Engineer: The target is the helicase ATP-binding domain of the ATP-dependent RNA helicase SUB2 from Debaryomyces hansenii: IPQSILGTDVLCQAKSGLGKTAVFVLSTLQQLDPVPGEISTLVICHTRELAYQIRNEYARFSKYMPDVKTEVFYGGTPITRDLEKLKNKDTCPHIVVATPGRLHALVTEKSIRLNNIKSFVIDECDKVLEAVDMRRDVQDIFRNTPHQKQVMMFSATLSQEIRPVCKKFMQNPLEI

The starting minibinder has 67 residues: SRAEEIRRYARLLRQALEAFQRFFIAADRYPRSGGDERLRRAADRALAEGNRRTQAFRDLLDEVDRR

The two are predicted to dock like this:
């Protein structure tokens, strides 16, 4: 099946409170081949509360994958803690969950390397891409990731205006 | 035993992913069919099944962590 969730870009509109987090968490964990010091999965979301929830789902579902490291990065805390985790191969995560502003700052300072990203996910993509400043941050972040990767975006609502914006990041996406 | 836990983990993971795969297949076919309502209903059912299996999986993992 050529449009399986394991290989195709996905733009998914589904009701809030459904298991859409599980879709990308389970899918990315199934595909993950952890290499120390390499970040392979990037999840961008609108708020630190959602980022923390997603990180907890990764921790839960990676119970029998002890080599997998997940970290969350968001604004409102000293950036030095993030830098410490990223410097050391033993603490550098394979999965990053982040809000756009903090992630953009880490990219701009060249403190995070995204050249090995295999999965690029935006949760609540309408909220992330609707605001011009966040959209700009995501565009800059995206430019620092490989061309060859799977892009997945999820939202409860997708307006006529935001759908084309999402699709600019994607190649022949499965649209739901 | 730990071997049993790992087998249950693998089974639950597979079951949830298979349900979500059925959802994506039906959701992809629906617009190409010209809006066949049977495909929309199949997509809705598959998504609901994936969510149920994910919740059972989440519950099991939380229970194991409490031990």
């Amino acid at each position: 099946i050529p449009q399986s969730i394991l290989g195709t870009d996905v733009l998914c509109q589904a009701k809030s409170g459904l298991g859409k987090t599980a879709v990308f968490v389970l899918s990315t964990l199934q595909q993950l081949d952890p290499v120390p010091g390499e970040i392979s999965t990037l999840v961008i979301c609108h708020t630190r509360e959602l980022a923390y929830q997603i990180r907890n789902e990764y921790a839960r579902f990676s119970k029998y994958m002890p080599d997998v490291k997940t970290e969350v990065f968001y604004g409102g805390t000293p950036i030095t803690r993030d830098l410490e985790k990223l410097k050391n191969k033993d603490t550098c995560p394979h999965i990053v969950v982040a809000t756009p502003g903090r992630l953009h700052a880490l990219v701009t300072e060249k403190s995070i390397r995204l050249n090995n990203i295999k999965s690029f996910v935006i949760d609540e993509c309408d909220k992330v891409l609707e605001a011009v400043d966040m959209r700009r941050d995501v565009q800059d972040i995206f430019r620092n990731t490989p061309h060859q990767k799977q892009v997945m975006m999820f939202s409860a609502t997708l307006s006529q205006e935001i759908r084309p914006v999402c699709k600019k990041f994607m190649q022949n996406p499965l649209e739901i | 035993s730990r071997a049993e836990e790992i087998r249950r983990y693998a089974r639950l993971l597979r079951q949830a992913l298979e349900a979500f795969q059925r959802f994506f297949i039906a959701a992809d076919r629906y617009p190409r069919s010209g809006g066949d309502e049977r495909l929309r209903r199949a997509a809705d059912r598959a998504l609901a099944e994936g969510n149920r299996r994910t919740q059972a999986f989440r519950d099991l993992l939380d229970e194991v962590d409490r031990r």

Where does it sit?

Analyst: Its first helix runs from the target's Tyr64, across Leu26 and Val23, to the strand residues Leu174 and Ile176. Its second covers the target's Phe61 and the charged Glu57, Arg60 and Lys63. All structures and outcomes here are computed, not measured, and may be mistaken.

Engineer: What about arginine 2 to isoleucine with phenylalanine 24 to methionine?

Analyst: In the first helix, Arg2 grazes the target's Tyr64, while Phe24 nestles among its Ile5, Val10, Val23, Leu174 and Ile176. The pair is expected to hurt greatly. No reliable pose emerges, so contacts cannot apportion the blame.

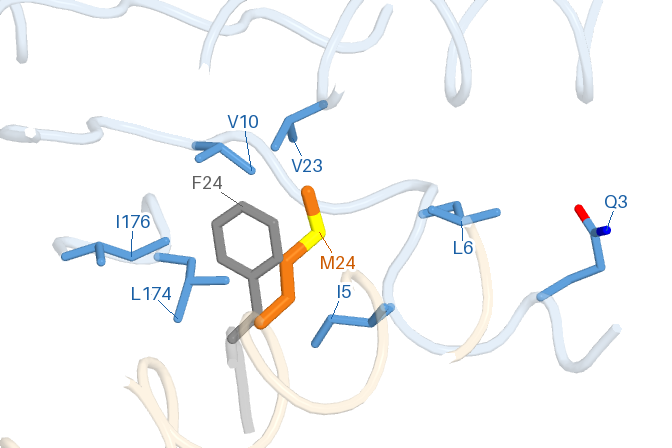
Phenylalanine 24 (gray) to methionine (orange), with target residues including Val10, Val23 and Ile176 in blue. In every panel, a dashed line is a polar contact in that particular model; the text follows the consensus of the predictions, so the two can differ.

Engineer: And glutamate 5 to aspartate with proline 31 to arginine?

Analyst: Glu5 hydrogen-bonds to the target's Tyr64; Pro31 has no lasting contact. This design is expected to help and becomes the running best. Asp5 only brushes Tyr64, but Arg31 hydrogen-bonds to the target's backbone at Asn172 and Pro173 and rests on Leu174. Those bonds, or a helix steadier without proline, may contribute, though neither edit is isolated.

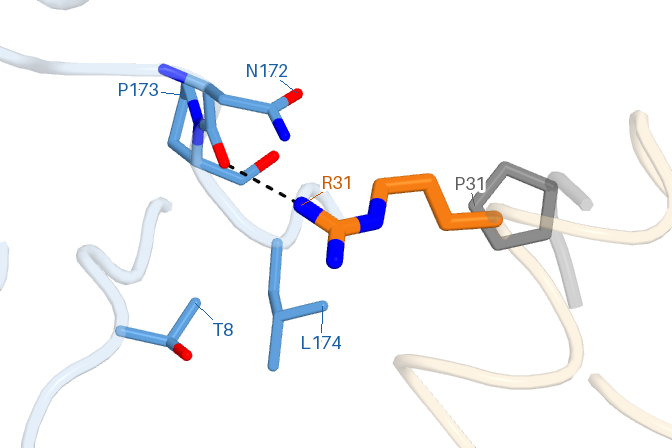
Proline 31 to arginine by target Asn172, Pro173 and Leu174, with the old binder overlaid on the new pose.

Engineer: What does phenylalanine 20 to tryptophan do?

Analyst: Phe20 lies against the target's helical Ala22, Val23 and Leu26. Little change is expected, so phenylalanine stays. Tryptophan keeps Val23 and reaches the target's Gly19, apparently an even trade.

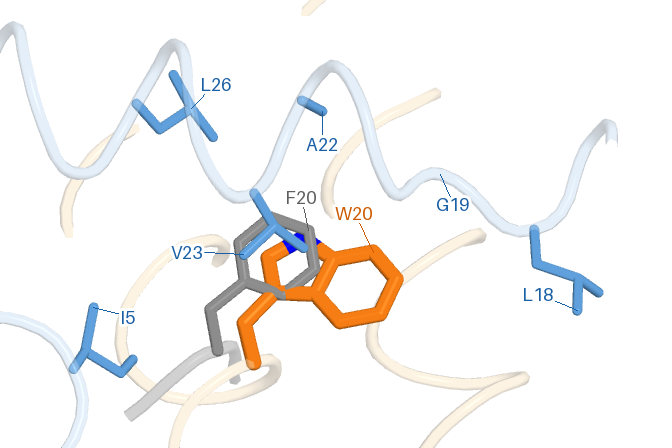
Phenylalanine 20 to tryptophan, near target Gly19, Ala22, Val23 and Leu26.

Engineer: How about tyrosine 9 to histidine with phenylalanine 23 to tyrosine?

Analyst: Tyr9 hydrogen-bonds to the target's Phe61 backbone and touches its Tyr64; Phe23 meets its Ile176. Together the edits should help, and both join the running best. Those contacts persist, His9 adds the target's Met65, and the binder's Asp5 now hydrogen-bonds to Tyr64. A closer fit along that loop is plausible, but Tyr23 could also contribute.

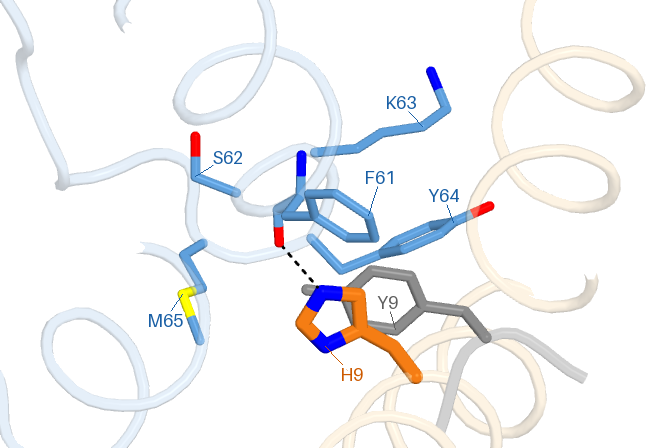
Tyrosine 9 to histidine, beside target Phe61, Tyr64 and Met65.

Engineer: And arginine 2 to tryptophan?

Analyst: Arg2 only skims the target's Tyr64 and Pro66. The edit is expected to hurt badly, leaving no trustworthy pose. Such faint contacts do not explain the loss.

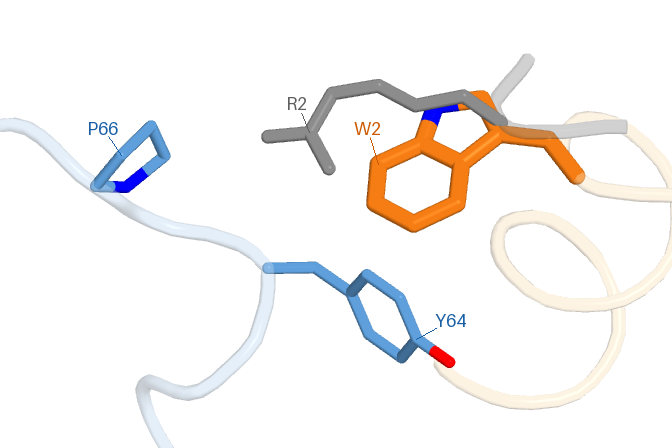
Arginine 2 to tryptophan, near target Tyr64 and Pro66.

Engineer: What if phenylalanine 20 to tryptophan comes with glutamine 21 to lysine?

Analyst: Phe20 touches the target's Val23, and Gln21 grazes its Gln3, Ser4 and Ile5. The prediction is level, and neither edit is kept. Trp20 adds the target's Leu18, while Lys21 stays peripheral, probably contributing little.

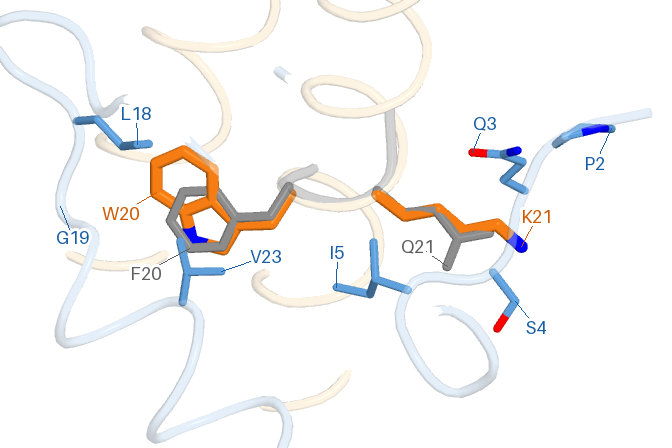
Phenylalanine 20 to tryptophan and glutamine 21 to lysine, near target Ser4, Leu18 and Val23.

Engineer: Take phenylalanine 20 to methionine, glutamine 21 to asparagine and leucine 61 to aspartate.

Analyst: The first two start as before; Leu61, in the second helix, lies against the target's Arg60, Phe61, Lys63 and Tyr64. This is expected to hurt severely. Met20 keeps Val23 and Asn21 meets the target's Ile1 and Pro2. Asp61 forms salt bridges with Arg60 and Lys63 but leaves both aromatic rings, and the pose shifts. Charge pairing may be a poor substitute for hydrophobic packing here.

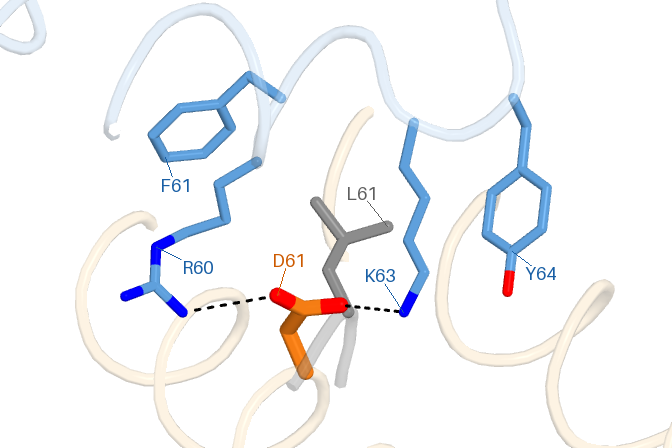
Leucine 61 to aspartate, among target Arg60, Phe61, Lys63 and Tyr64.

Engineer: What about aspartate 65 to alanine alone?

Analyst: Asp65 forms a salt bridge with the target's Lys63. Replacing it is expected to hurt a great deal. Alanine holds no lasting contact, suggesting that the charge pair anchors this end of the helix.

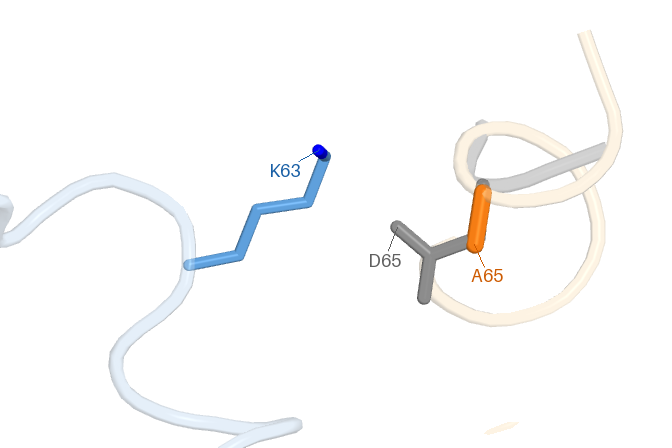
Aspartate 65 to alanine, opposite target Lys63.

Engineer: And phenylalanine 24 to isoleucine with arginine 58 to tyrosine?

Analyst: Phe24 contacts the target's Ile5, Val10, Val23 and Leu174; Arg58 pairs with its Glu57 and leans on Arg60 and Phe61. The combination should hurt. Ile24 gains the target's Ile176 but loses both valines, and Tyr58 swaps the salt bridge for a hydrogen bond. Either the shorter reach or the lost charge could be responsible.

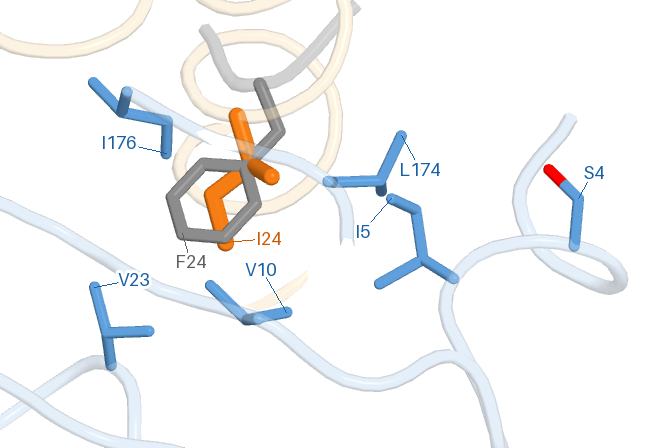
Phenylalanine 24 to isoleucine, among target Ile5, Val10, Val23 and Ile176.

Engineer: What does leucine 60 to phenylalanine do?

Analyst: Leu60 has no consistent target contact. The edit is expected to help and enters the running best. Phe60 takes over contact with the target's Tyr64 from the binder's Leu61, probably because one aromatic ring packs well against another.

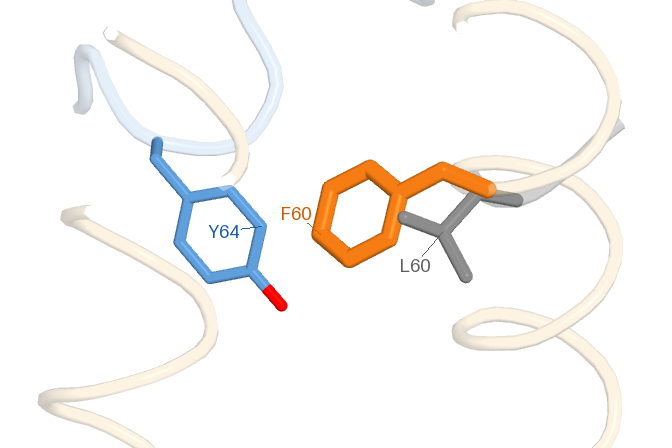
Leucine 60 to phenylalanine, beside target Tyr64.

Engineer: Consider histidine 9 to tyrosine, glutamine 21 to arginine and arginine 58 to glutamate.

Analyst: His9 bonds to the target's Phe61 backbone, Gln21 now hydrogen-bonds to its Ser4 and Ile5, and Arg58 pairs with its Glu57. These edits are expected to hurt. Tyr9 keeps histidine's contacts, but Arg21 loses both hydrogen bonds, and Glu58 pairs with the target's Arg60 while facing the like-charged Glu57. Lost bonds or repulsion could explain it.

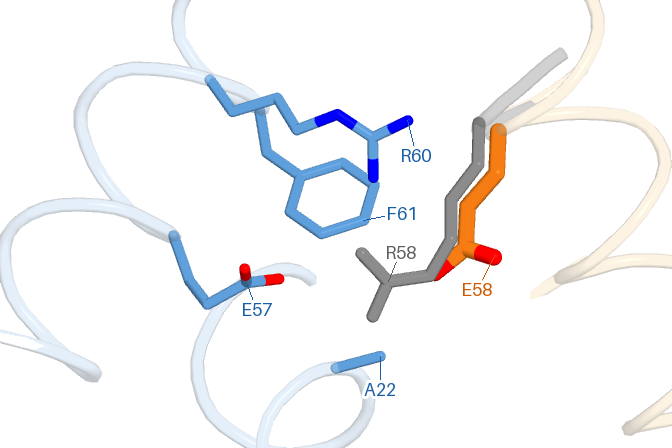
Arginine 58 to glutamate, near target Glu57, Arg60 and Phe61.

Engineer: How about leucine 17 to alanine, phenylalanine 20 to tryptophan and asparagine 51 to glutamine?

Analyst: Leu17 touches the target's Leu26, Ser27 and Gln30, Phe20 its Leu18 and Val23, and Asn51 bonds to its Gly17 backbone. The set should help, and becomes the running best. Each edited residue touches less, yet the binder's Leu13, Arg14 and Ala16 gain the target's Leu29, Gln30 and Leu26, respectively. Perhaps alanine lets the helix settle closer, though its effect is not isolated.

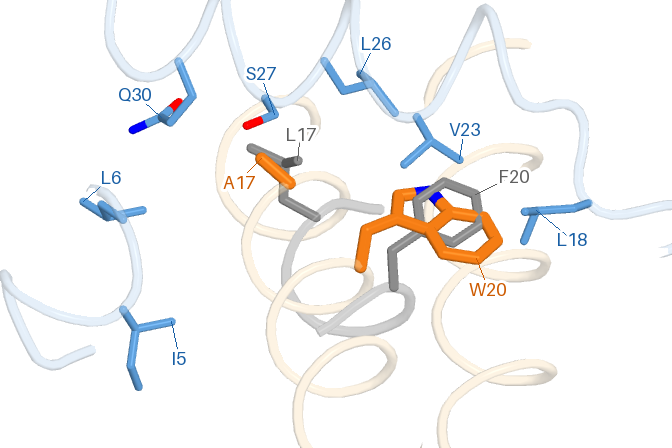
Leucine 17 to alanine and phenylalanine 20 to tryptophan, against target Val23, Leu26 and Gln30.

Engineer: And glutamate 18 to tyrosine?

Analyst: Glu18 makes no stable target contact. No real difference is expected, so glutamate remains. Tyr18 bonds to the target's Ile1 backbone and touches its Leu6, perhaps too peripherally to matter.

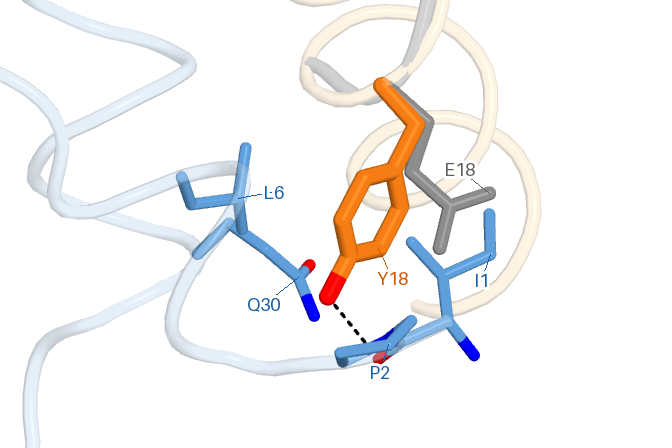
Glutamate 18 to tyrosine, near target Ile1 and Leu6.

Engineer: What of phenylalanine 57 to threonine with aspartate 65 to tyrosine?

Analyst: Phe57 spans the target's Leu26 and Phe61; Asp65 now pairs with both its Arg60 and Lys63. This design is expected to hurt. Thr57 reaches only Phe61, and Tyr65 rests on Lys63 without salt bridges, so both packing and charge pairing probably suffer.

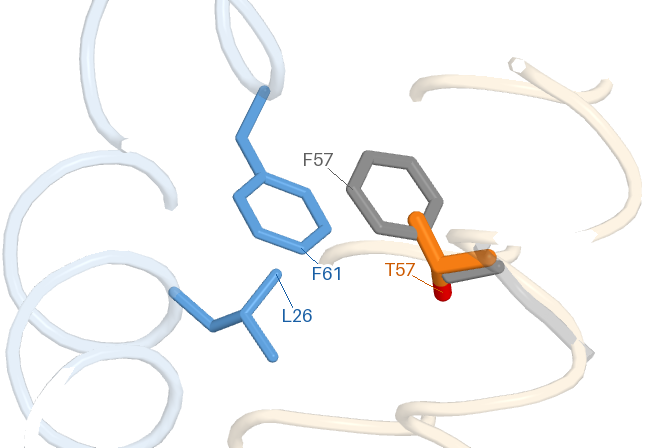
Phenylalanine 57 to threonine, by target Leu26 and Phe61.

Engineer: And arginine 14 to lysine with glutamate 18 to alanine?

Analyst: Arg14 touches the target's Gln30, with a backbone hydrogen bond; Glu18 is unengaged. The expected effect is neutral, and the running best stands. Lys14 still touches Gln30 and Ala18 stays free, suggesting little of value changes.

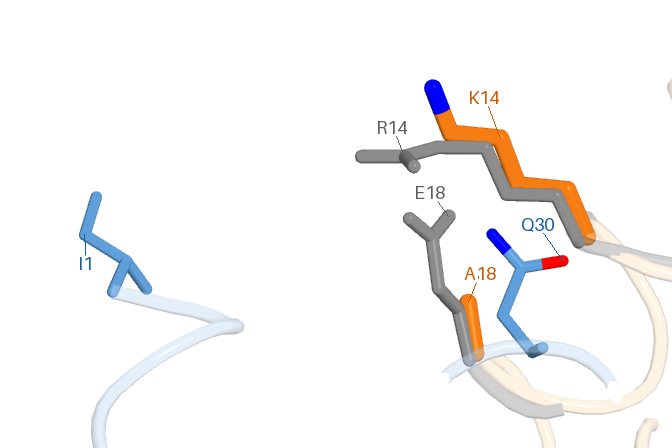
Arginine 14 to lysine and glutamate 18 to alanine, near target Ile1 and Gln30.

Engineer: What about arginine 14 to glutamate?

Analyst: From that same Gln30 contact, the edit should neither help nor hurt, and is not kept. Glu14 merely brushes Gln30, so charge seems unimportant here.

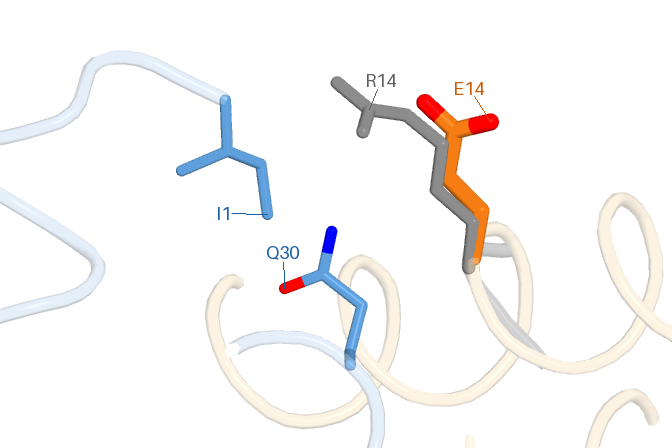
Arginine 14 to glutamate, near target Ile1 and Gln30.

Engineer: And alanine 27 to glycine with glutamine 51 to asparagine?

Analyst: Ala27 meets the target's Ile176, and Gln51 skims its Gly17 and Leu18. The prediction hardly moves, and neither edit carries forward. Gly27 only grazes the strand and Asn51 has no lasting partner, so the old contacts appear minor.

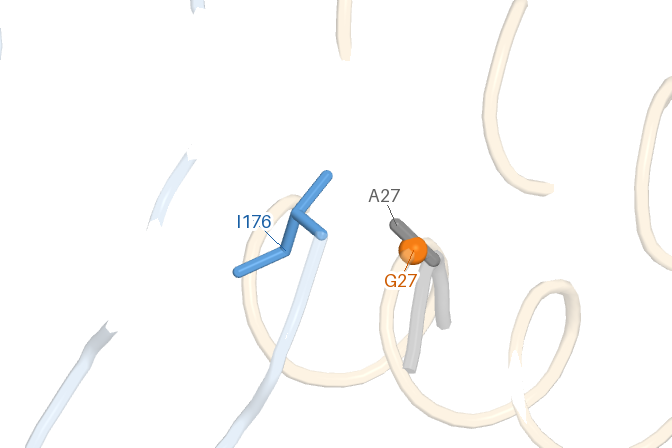
Alanine 27 to glycine, beside target Ile176.

Engineer: How do leucine 13 to proline, arginine 58 to lysine and aspartate 65 to histidine fare?

Analyst: Leu13 lies on the target's Leu29 and Gln30; Arg58 and Asp65 hold salt bridges to its charged patch. The edits are expected to hurt. Pro13 scarcely reaches the target, Lys58 touches its Arg60 and Phe61 but loses Glu57, and His65 disengages. Lost charge pairs are a likely cause, and proline may also distort the helix.

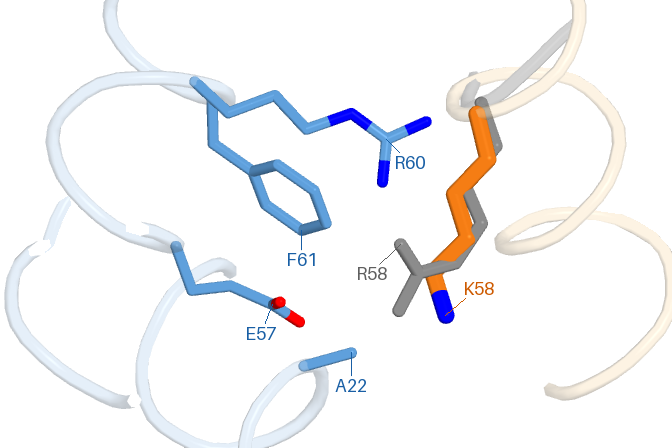
Arginine 58 to lysine, near target Glu57, Arg60 and Phe61.

Engineer: Which design is best overall?

Analyst: It carries Asp5, His9, Ala17, Trp20, Tyr23, Arg31, Gln51 and Phe60, and is predicted to be far better than the start: SRAEDIRRHARLLRQAAEAWQRYFIAADRYRRSGGDERLRRAADRALAEGQRRTQAFRDFLDEVDRR

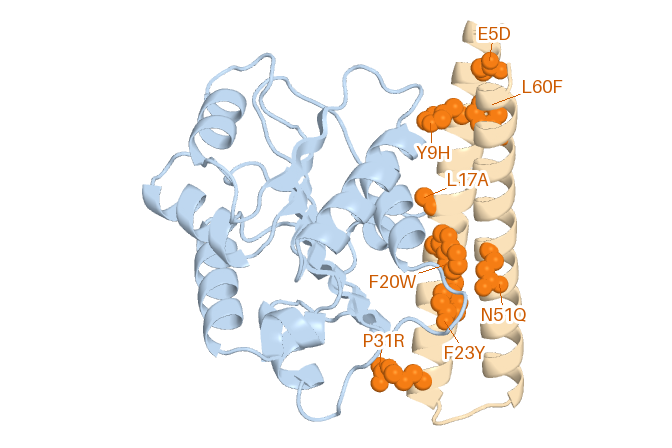
The final complex, with the target pale blue, the binder pale orange and side chains that differ from the start as orange spheres.

Engineer: What does this target want from a binder?

Analyst: The predictions favor a hydrophobic face with polar anchors. Single edits give the clearest evidence: an acidic residue at binder position 65 for the target's Lys63, an aromatic ring at 60 for its Tyr64, and arginine over tryptophan at 2, for unclear reasons.

Combined edits suggest keeping the binder's Phe24, Phe57 and Leu61 against the target's nonpolar surfaces, and Arg58 opposite its Glu57. They also favor His9 with Tyr23, Asp5 with a backbone-bonding Arg31, and a small Ala17 with Trp20 and Gln51. Binder positions 14 and 18 look tolerant. The predictions argue against removing the charge at 65 and, less certainly, against acids at 58 or 61, smaller side chains at 24 or 57, and proline at 13.